# Editing a minibinder against a bacterial DUF2971 protein

Our target is a bacterial DUF2971 domain-containing protein.

Target sequence: MNTPKFLFHYYERDNGPFRNITEHGLEKAESIQGQISKGFNSKRPDNYMDLRFSLEKRIKKQFISKGGKPNRDDPFYFTLGECDWAKSWYENPGVIKIPLTDFRSDHISFTYPDSMVSFQFYDQPKLATYRKNCNGQVFLLSEISDLINVYGLPTEEKSQTHESLKFDKYIEAQVWDHEIINEYKKQSKPNR

Starting binder: VDKFLLELLEFARAIVEIFKPSRLKELLEEVEEVFSKPEVDEDKAYRALKKFLDEFFRRIAGN

A model of the two together, with the target as the first chain:
């Protein structure tokens, strides 16, 4: 099975790309969340930041144990391949597309599906998103081809049926280095 | 009722147990109402679940 050749970063154009709400620590993250939550449809769960910081630590720890070499405390988030559903979460979406070959393999981790779902629901076999040997695990770039062969590439199996809502629509990539990010950040220079 | 829809309902319930949001709880109540009927309208159940899950992912999205 063919691995997608690009990572896609979706973002809110007014805020700019390659931002992680956790990058400046919990107190700043909660302040930013308070500002976002003033909007009608942007209020996150009250415990979201605690879960998000714990999640990023869990991913980073597992990544390191498998030979990863993160240069940051927080990652940047991408989808492996295109995902129109993820794009639709942003009001004025921007998109940055980076070849997978541009990344060092020891700077990038993967989860199937997105990291929050994978790690928060890792031991709940009743759920639509459950995959026994997949949830709660970090995968390296060298493992992605085999992962896709076993579980398939999350794609829009587009039909008019209810099964088109499979909620593992993407493999998430976590990028733990800023150098390649800085190169591509220039593409998104604000126009306003 | 379609097995996939039941698995999505379980996912929605698990979300509300772990993430403590007031609006998601309201959306889950709408989903639960659809599933509480003697004969479940699967198209309506699908749309209610999609509305819930879209809202959930949009709230946890954002970099």
């Amino acid at each position: 099975m063919n691995t997608p050749k690009f990572l896609f970063h979706y973002y809110e154009r007014d805020n700019g790309p390659f931002r992680n709400i956790t990058e400046h620590g919990l107190e700043k993250a909660e302040s930013i969340q308070g500002q976002i939550s003033k909007g009608f449809n942007s209020k996150r769960p009250d415990n979201y930041m605690d879960l998000r910081f714990s999640l990023e630590k869990r991913i980073k720890k597992q990544f390191i144990s498998k030979g990863g070499k993160p240069n940051r405390d927080d990652p940047f988030y991408f989808t492996l391949g295109e995902c129109d559903w993820a794009k639709s979460w942003y009001e004025n979406p921007g998109v940055i597309k980076i070849p997978l070959t541009d990344f060092r393999s020891d700077h990038i981790s993967f989860t199937y599906p997105d990291s929050m779902v994978s790690f928060q629901f890792y031991d709940q076999p009743k759920l639509a998103t459950y995959r026994k040997n997949c949830n709660g695990q970090v995968f390296l770039l060298s493992e992605i081809s085999d992962l896709i062969n076993v579980y398939g590439l999350p794609t829009e199996e587009k039909s008019q049926t209810h099964e088109s809502l499979k909620f593992d629509k993407y493999i998430e990539a976590q990028v733990w280095d800023h150098e390649i990010i800085n190169e591509y950040k220039k593409q998104s220079k604000p126009n306003r | 009722v379609d097995k996939f829809l039941l698995e999505l309902l379980e996912f929605a319930r698990a979300i509300v147990e772990i993430f403590k949001p007031s609006r998601l709880k309201e959306l889950l109540e709408e989903v639960e109402e659809v599933f509480s009927k003697p004969e479940v309208d699967e198209d309506k159940a699908y749309r209610a679940l999609k509305k819930f899950l879209d809202e959930f992912f949009r709230r946890i999205a954002g970099n």

Every structure and binding effect here comes from computation, not measurement.

## F to Y at position 11, A to Y at position 61

We begin with two tyrosines. The binder's original F11 rests on target V117, F121 and T129, while its A61 touches target W89 and hydrogen-bonds to R44 through its backbone.

Computed binding hardly moves, so the start remains our parent. Y11 hydrogen-bonds to target T129 but leaves V117, and Y61 trades its old partners for target D114 and M116. Gains and losses may cancel.

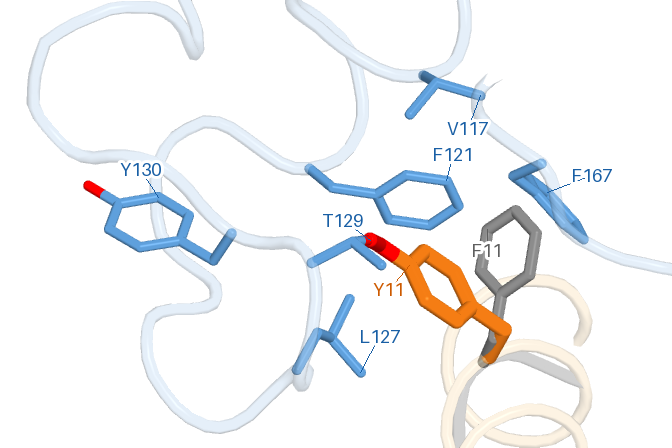
F to Y at position 11, old side chain gray and new orange, with target residues including V117, F121 and T129 in blue. Throughout, dashed lines are the polar contacts of just the one model drawn; a bond that most other predictions lack is treated as absent in the text.

## F to I at position 4, F to G at position 57, R to Q at position 59

In the binder's first helix, F4 touches target E163. In its third, F57 lies against target W85, W89 and V117, and R59 hydrogen-bonds to target K43 and R44.

The predicted effect is large and positive, and this mutant becomes the parent. I4 spans target H162, E163 and K166. Q59 keeps both bonds and reaches target P45, while G57 only grazes the tryptophans. Removing that ring may relieve crowding, though we cannot divide the credit among three edits.

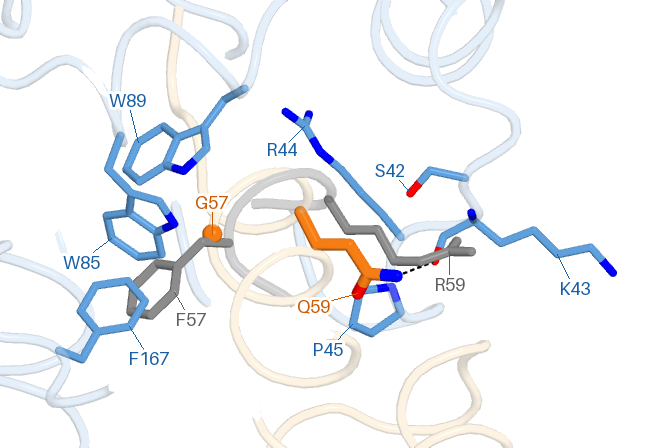
R to Q at position 59 and F to G at position 57, with target K43, R44, P45, W85 and W89.

## P to Y at position 21, G to M at position 57, G to Q at position 62

Here three binder residues grow. P21 and G62, both in loops, form backbone hydrogen bonds with target D46 and I21 respectively, and G57 makes only glancing contact.

Computed binding goes down sharply. Both bonds disappear, as Y21 moves onto target P45 and Q62 onto target R52 and Y77. M57 presses against the target's tryptophans, possibly crowding them again.

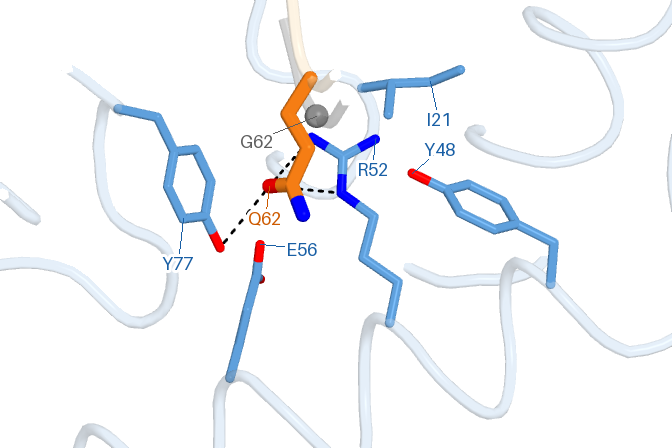
G to Q at position 62, with target I21, R52 and Y77.

## E to G at position 7, F to L at position 11, S to F at position 22

The parent's E7 touches target A128, and its S22 touches target P45. Its F11 nestles among target V117, F121, L127, T129 and F167.

We get a strongly negative predicted effect. G7 makes a backbone bond with target A128, but L11 loses target V117 and T129, and F22 finds no lasting partner. Leucine may underfill the patch, and glycine may loosen the helix.

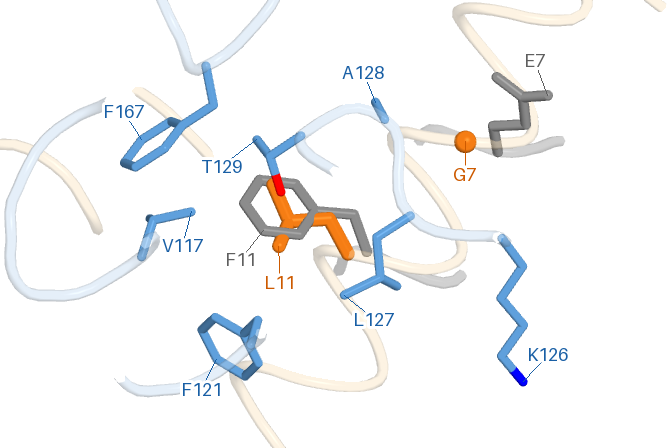
F to L at position 11 and E to G at position 7, with target V117, F121, A128 and T129.

## I to K at position 18

Now consider a single edit. The binder's I18 touches target L51 and F121, and its backbone bonds to target N47.

Computed binding stays about level, and we keep the parent. K18 gives up target L51, retains the other two partners and bonds to the backbone of target Q120. Lysine's long carbon chain probably stands in for isoleucine.

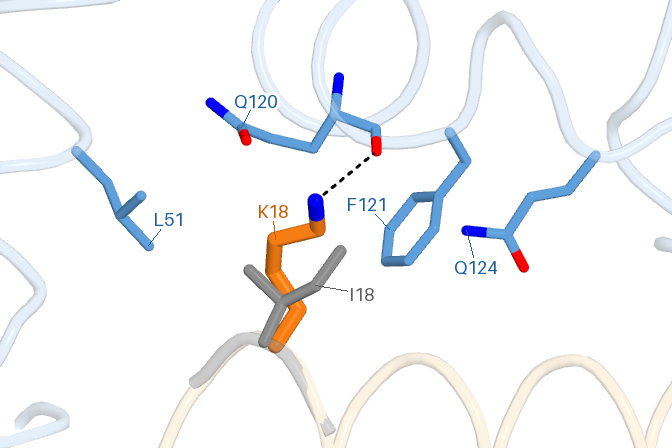
I to K at position 18, with target L51, Q120 and F121.

## E to I at position 7, N to F at position 63

Two polar binder residues turn hydrophobic. E7 leans on target A128, while the terminal N63 touches target H9 and Y90 and bonds to the backbone of Y10.

The predicted effect is neutral, so neither edit stays. I7 adds target L127, and F63 settles against target Y10, Y77 and F78. Lost contacts at the binder's Q59 and A61 may offset that packing.

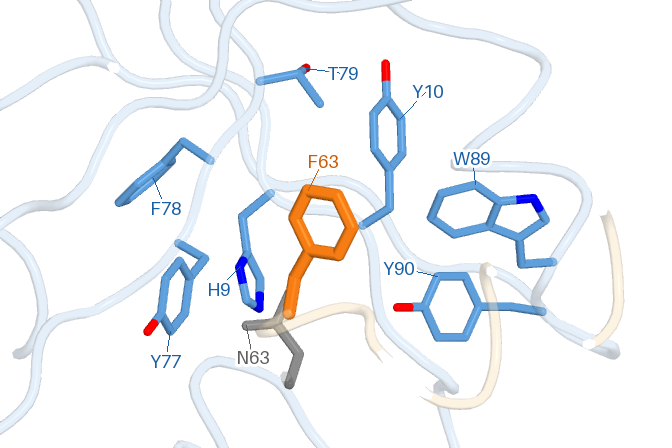
N to F at position 63, with target H9, Y10, Y77 and F78.

## P to I at position 21, L to A at position 53, N to V at position 63

In the parent, P21 and N63 bond to the backbones of target D46 and Y10, and L53 rests on target L165.

Computed binding goes down. The binder's I21 meets target P45, A53 meets target F167, and V63 shifts to target R19. The binder's I18 also loses its bond to target N47, so the fit there may be disturbed, but we cannot single out an edit.

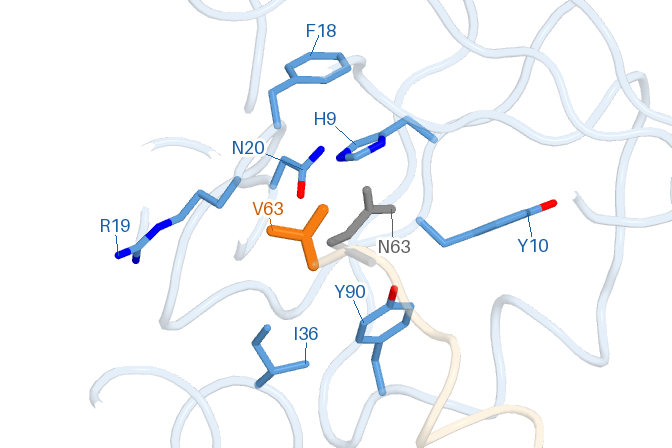
N to V at position 63, with target H9, Y10, R19 and Y90.

## G to M at position 57, R to L at position 58

These are neighbors in the binder's third helix. G57 skims target W85, W89 and F167, and R58 lies against that same W89.

For this pair, the predicted effect is strongly negative. M57 contacts all three aromatics plus target Y170, and L58 adds target F40. Yet the binder's S22 and Q59 both leave target P45, suggesting that bulk here displaces the binder elsewhere.

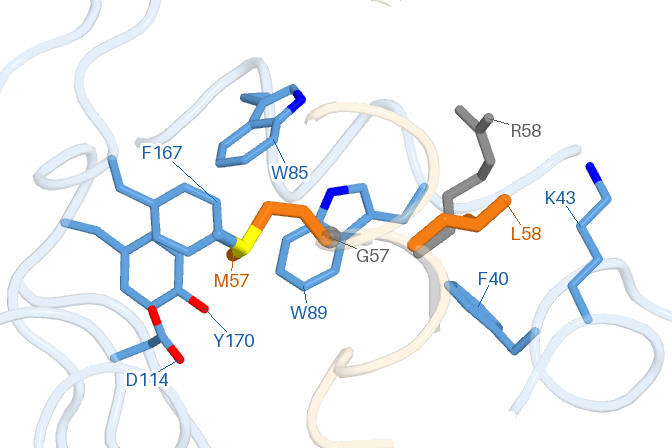
G to M at position 57 and R to L at position 58, with target F40, W85, W89 and F167.

## F to Y at position 11, L to W at position 53

Recall that the binder's F11 fills the patch around target V117 and F121, while its L53 touches target L165.

Computed binding falls. Y11 loses target V117, this time without bonding to T129, and W53 adds target F167. An unpaired hydroxyl or an oversized tryptophan could be responsible.

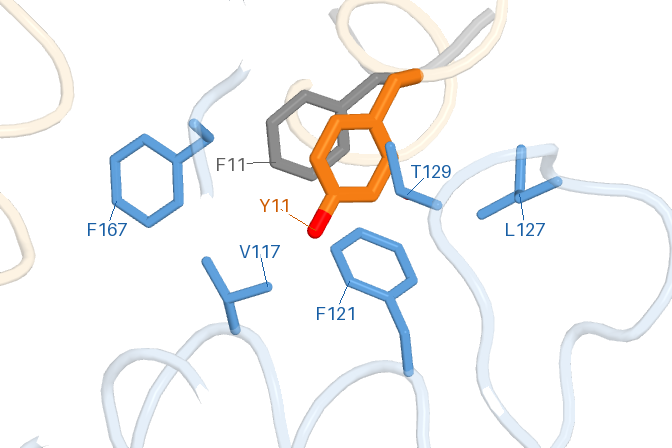
F to Y at position 11, with target V117, F121, T129 and F167.

## I to K at position 18, K to D at position 20

The parent's I18 touches target L51 and F121. Both I18 and K20 bond through their backbones to target N47, and K20 also to target D46.

The predicted effect is negative. K18 again reaches target Q120, but those backbone bonds vanish, and D20 merely touches target N47. Since the lysine alone is neutral, suspicion falls on the aspartate, which target D46 may repel.

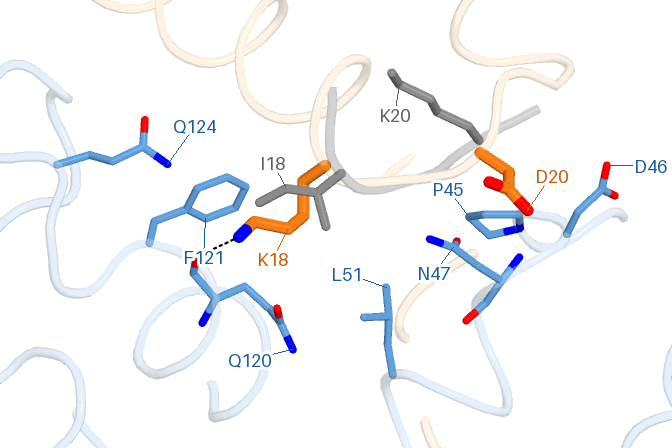
I to K at position 18 and K to D at position 20, with target D46, N47, Q120 and F121.

## G to V at position 57

This mutant puts a branched side chain where the binder's G57 just brushes target W85, W89 and F167.

Computed binding goes down steeply. V57 contacts all three rings, but the binder's D54 loses its hydrogen bond to target W85. With the edit isolated, and both methionine mutants faring similarly, we can infer that space here is tight. Valine's poor fit to helices may add to the cost.

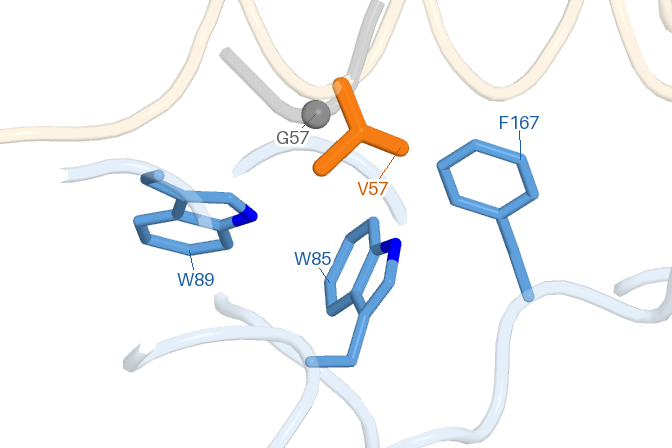
G to V at position 57, with target W85, W89 and F167.

## E to N at position 10, A to Q at position 61

The binder's E10 forms a salt bridge with target K126. Its A61 touches target W89 and makes backbone bonds to R44 and Y48.

We see essentially no change in computed binding, and the parent stands. N10 gives up the bridge, while Q61 exchanges its bonds for one to target D114 and adds contact with W85, which may compensate.

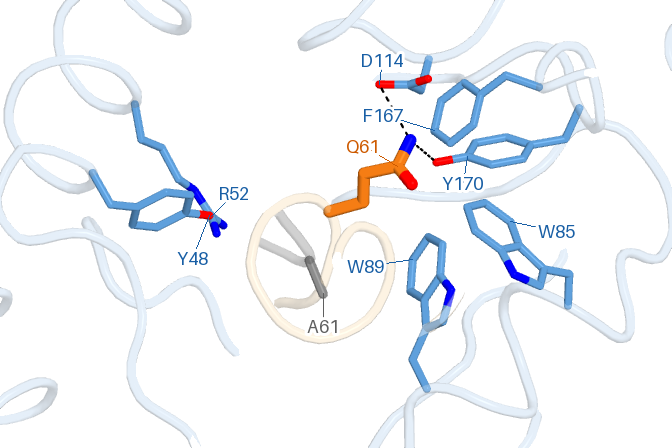
A to Q at position 61, with target W85, W89 and D114.

## P to S at position 21

Here serine replaces the binder's rigid loop proline, which touches target D46 and shares a backbone bond with it.

Computed binding goes up, giving us a new parent. S21 loses that bond and meets target P45, while the binder's F19 gains target Q120 and F121. A small, flexible residue may let the loop settle. Tyrosine and isoleucine reach the same target proline, but their companion edits cloud the comparison.

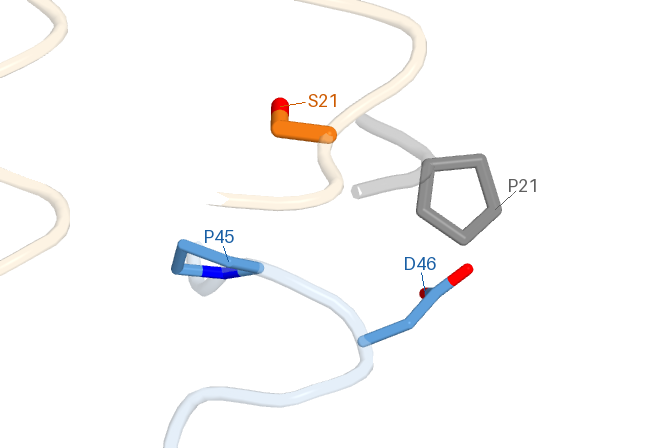
P to S at position 21, with target P45 and D46.

## L to M at position 8, K to S at position 20

In this parent, L8 touches target L165, and the backbone of K20 bonds to target D46 and N47.

The predicted effect is positive, and we carry both edits forward. M8 and S20 keep the same partners, so their own contacts do not explain it. Elsewhere, the binder's L49 reaches target L165 and its E55 bonds to target S42, perhaps reflecting a subtle repositioning.

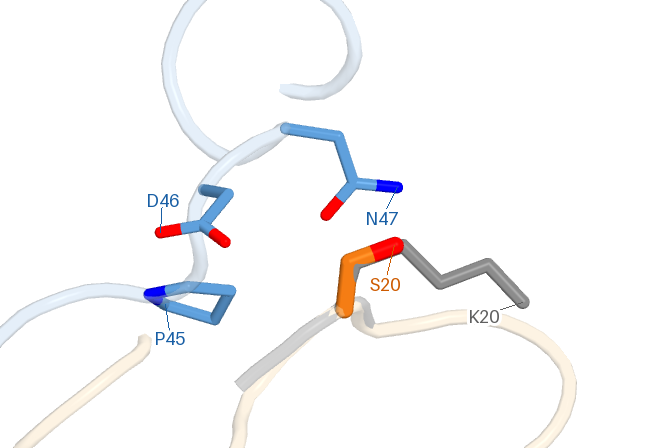
K to S at position 20, with target P45, D46 and N47.

## I to R at position 18, F to A at position 19, Y to A at position 46

The binder's I18 now touches target Q120 and F121. Its F19 shares those and adds target P45, L51 and M116. Its Y46 covers target Q160, T161, H162 and L165 and bonds to S164.

Computed binding drops a long way. R18 hydrogen-bonds to target Q120, but A19 retains only target P45 and F121, and A46 scarcely reaches the target. Losing two well-packed rings is the likeliest cause.

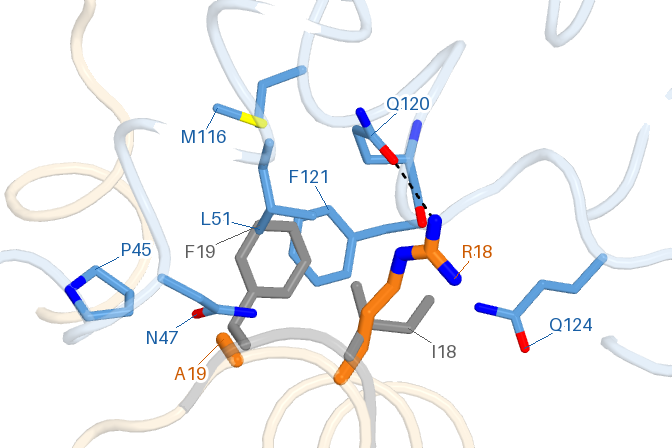
I to R at position 18 and F to A at position 19, with target P45, L51, M116, Q120 and F121.

## The edits we keep

Our best design is the mutant that adds M8 and S20 to the earlier I4, G57, Q59 and S21. Its computed binding is far above the start's, and its interface is predicted with confidence.

Final binder: VDKILLEMLEFARAIVEIFSSSRLKELLEEVEEVFSKPEVDEDKAYRALKKFLDEFGRQIAGN

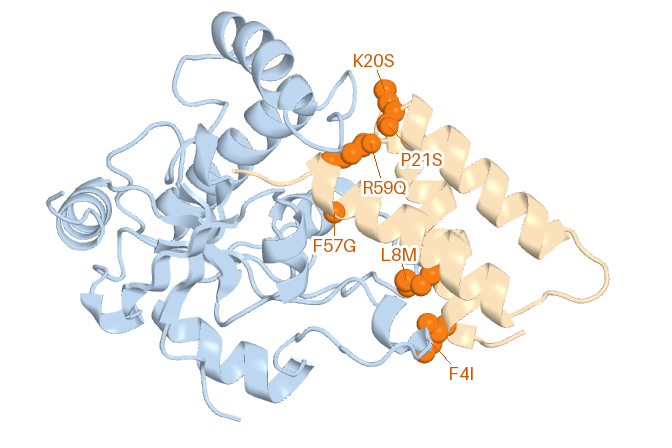
The final complex, target pale blue and binder pale orange, with side chains that differ from the start as orange spheres.

So what does this target want? The predictions favor aromatic anchors: binder F11 and F19 around target F121, and binder Y46 beside target H162 and L165, although each is tested only alongside other edits. They favor small, neutral serines at binder positions 20 and 21, against the target's P45 to N47 loop, and glycine at 57, opposite target W85 and W89. The binder's I4, M8 and Q59 belong to favorable combinations. Its position 18 accepts isoleucine or lysine, and 61 and 63 tolerate some larger residues.

The predictions argue against shrinking the anchors, placing an acid beside target D46 and, most clearly, adding bulk at binder position 57, where extra contact comes with much weaker computed binding.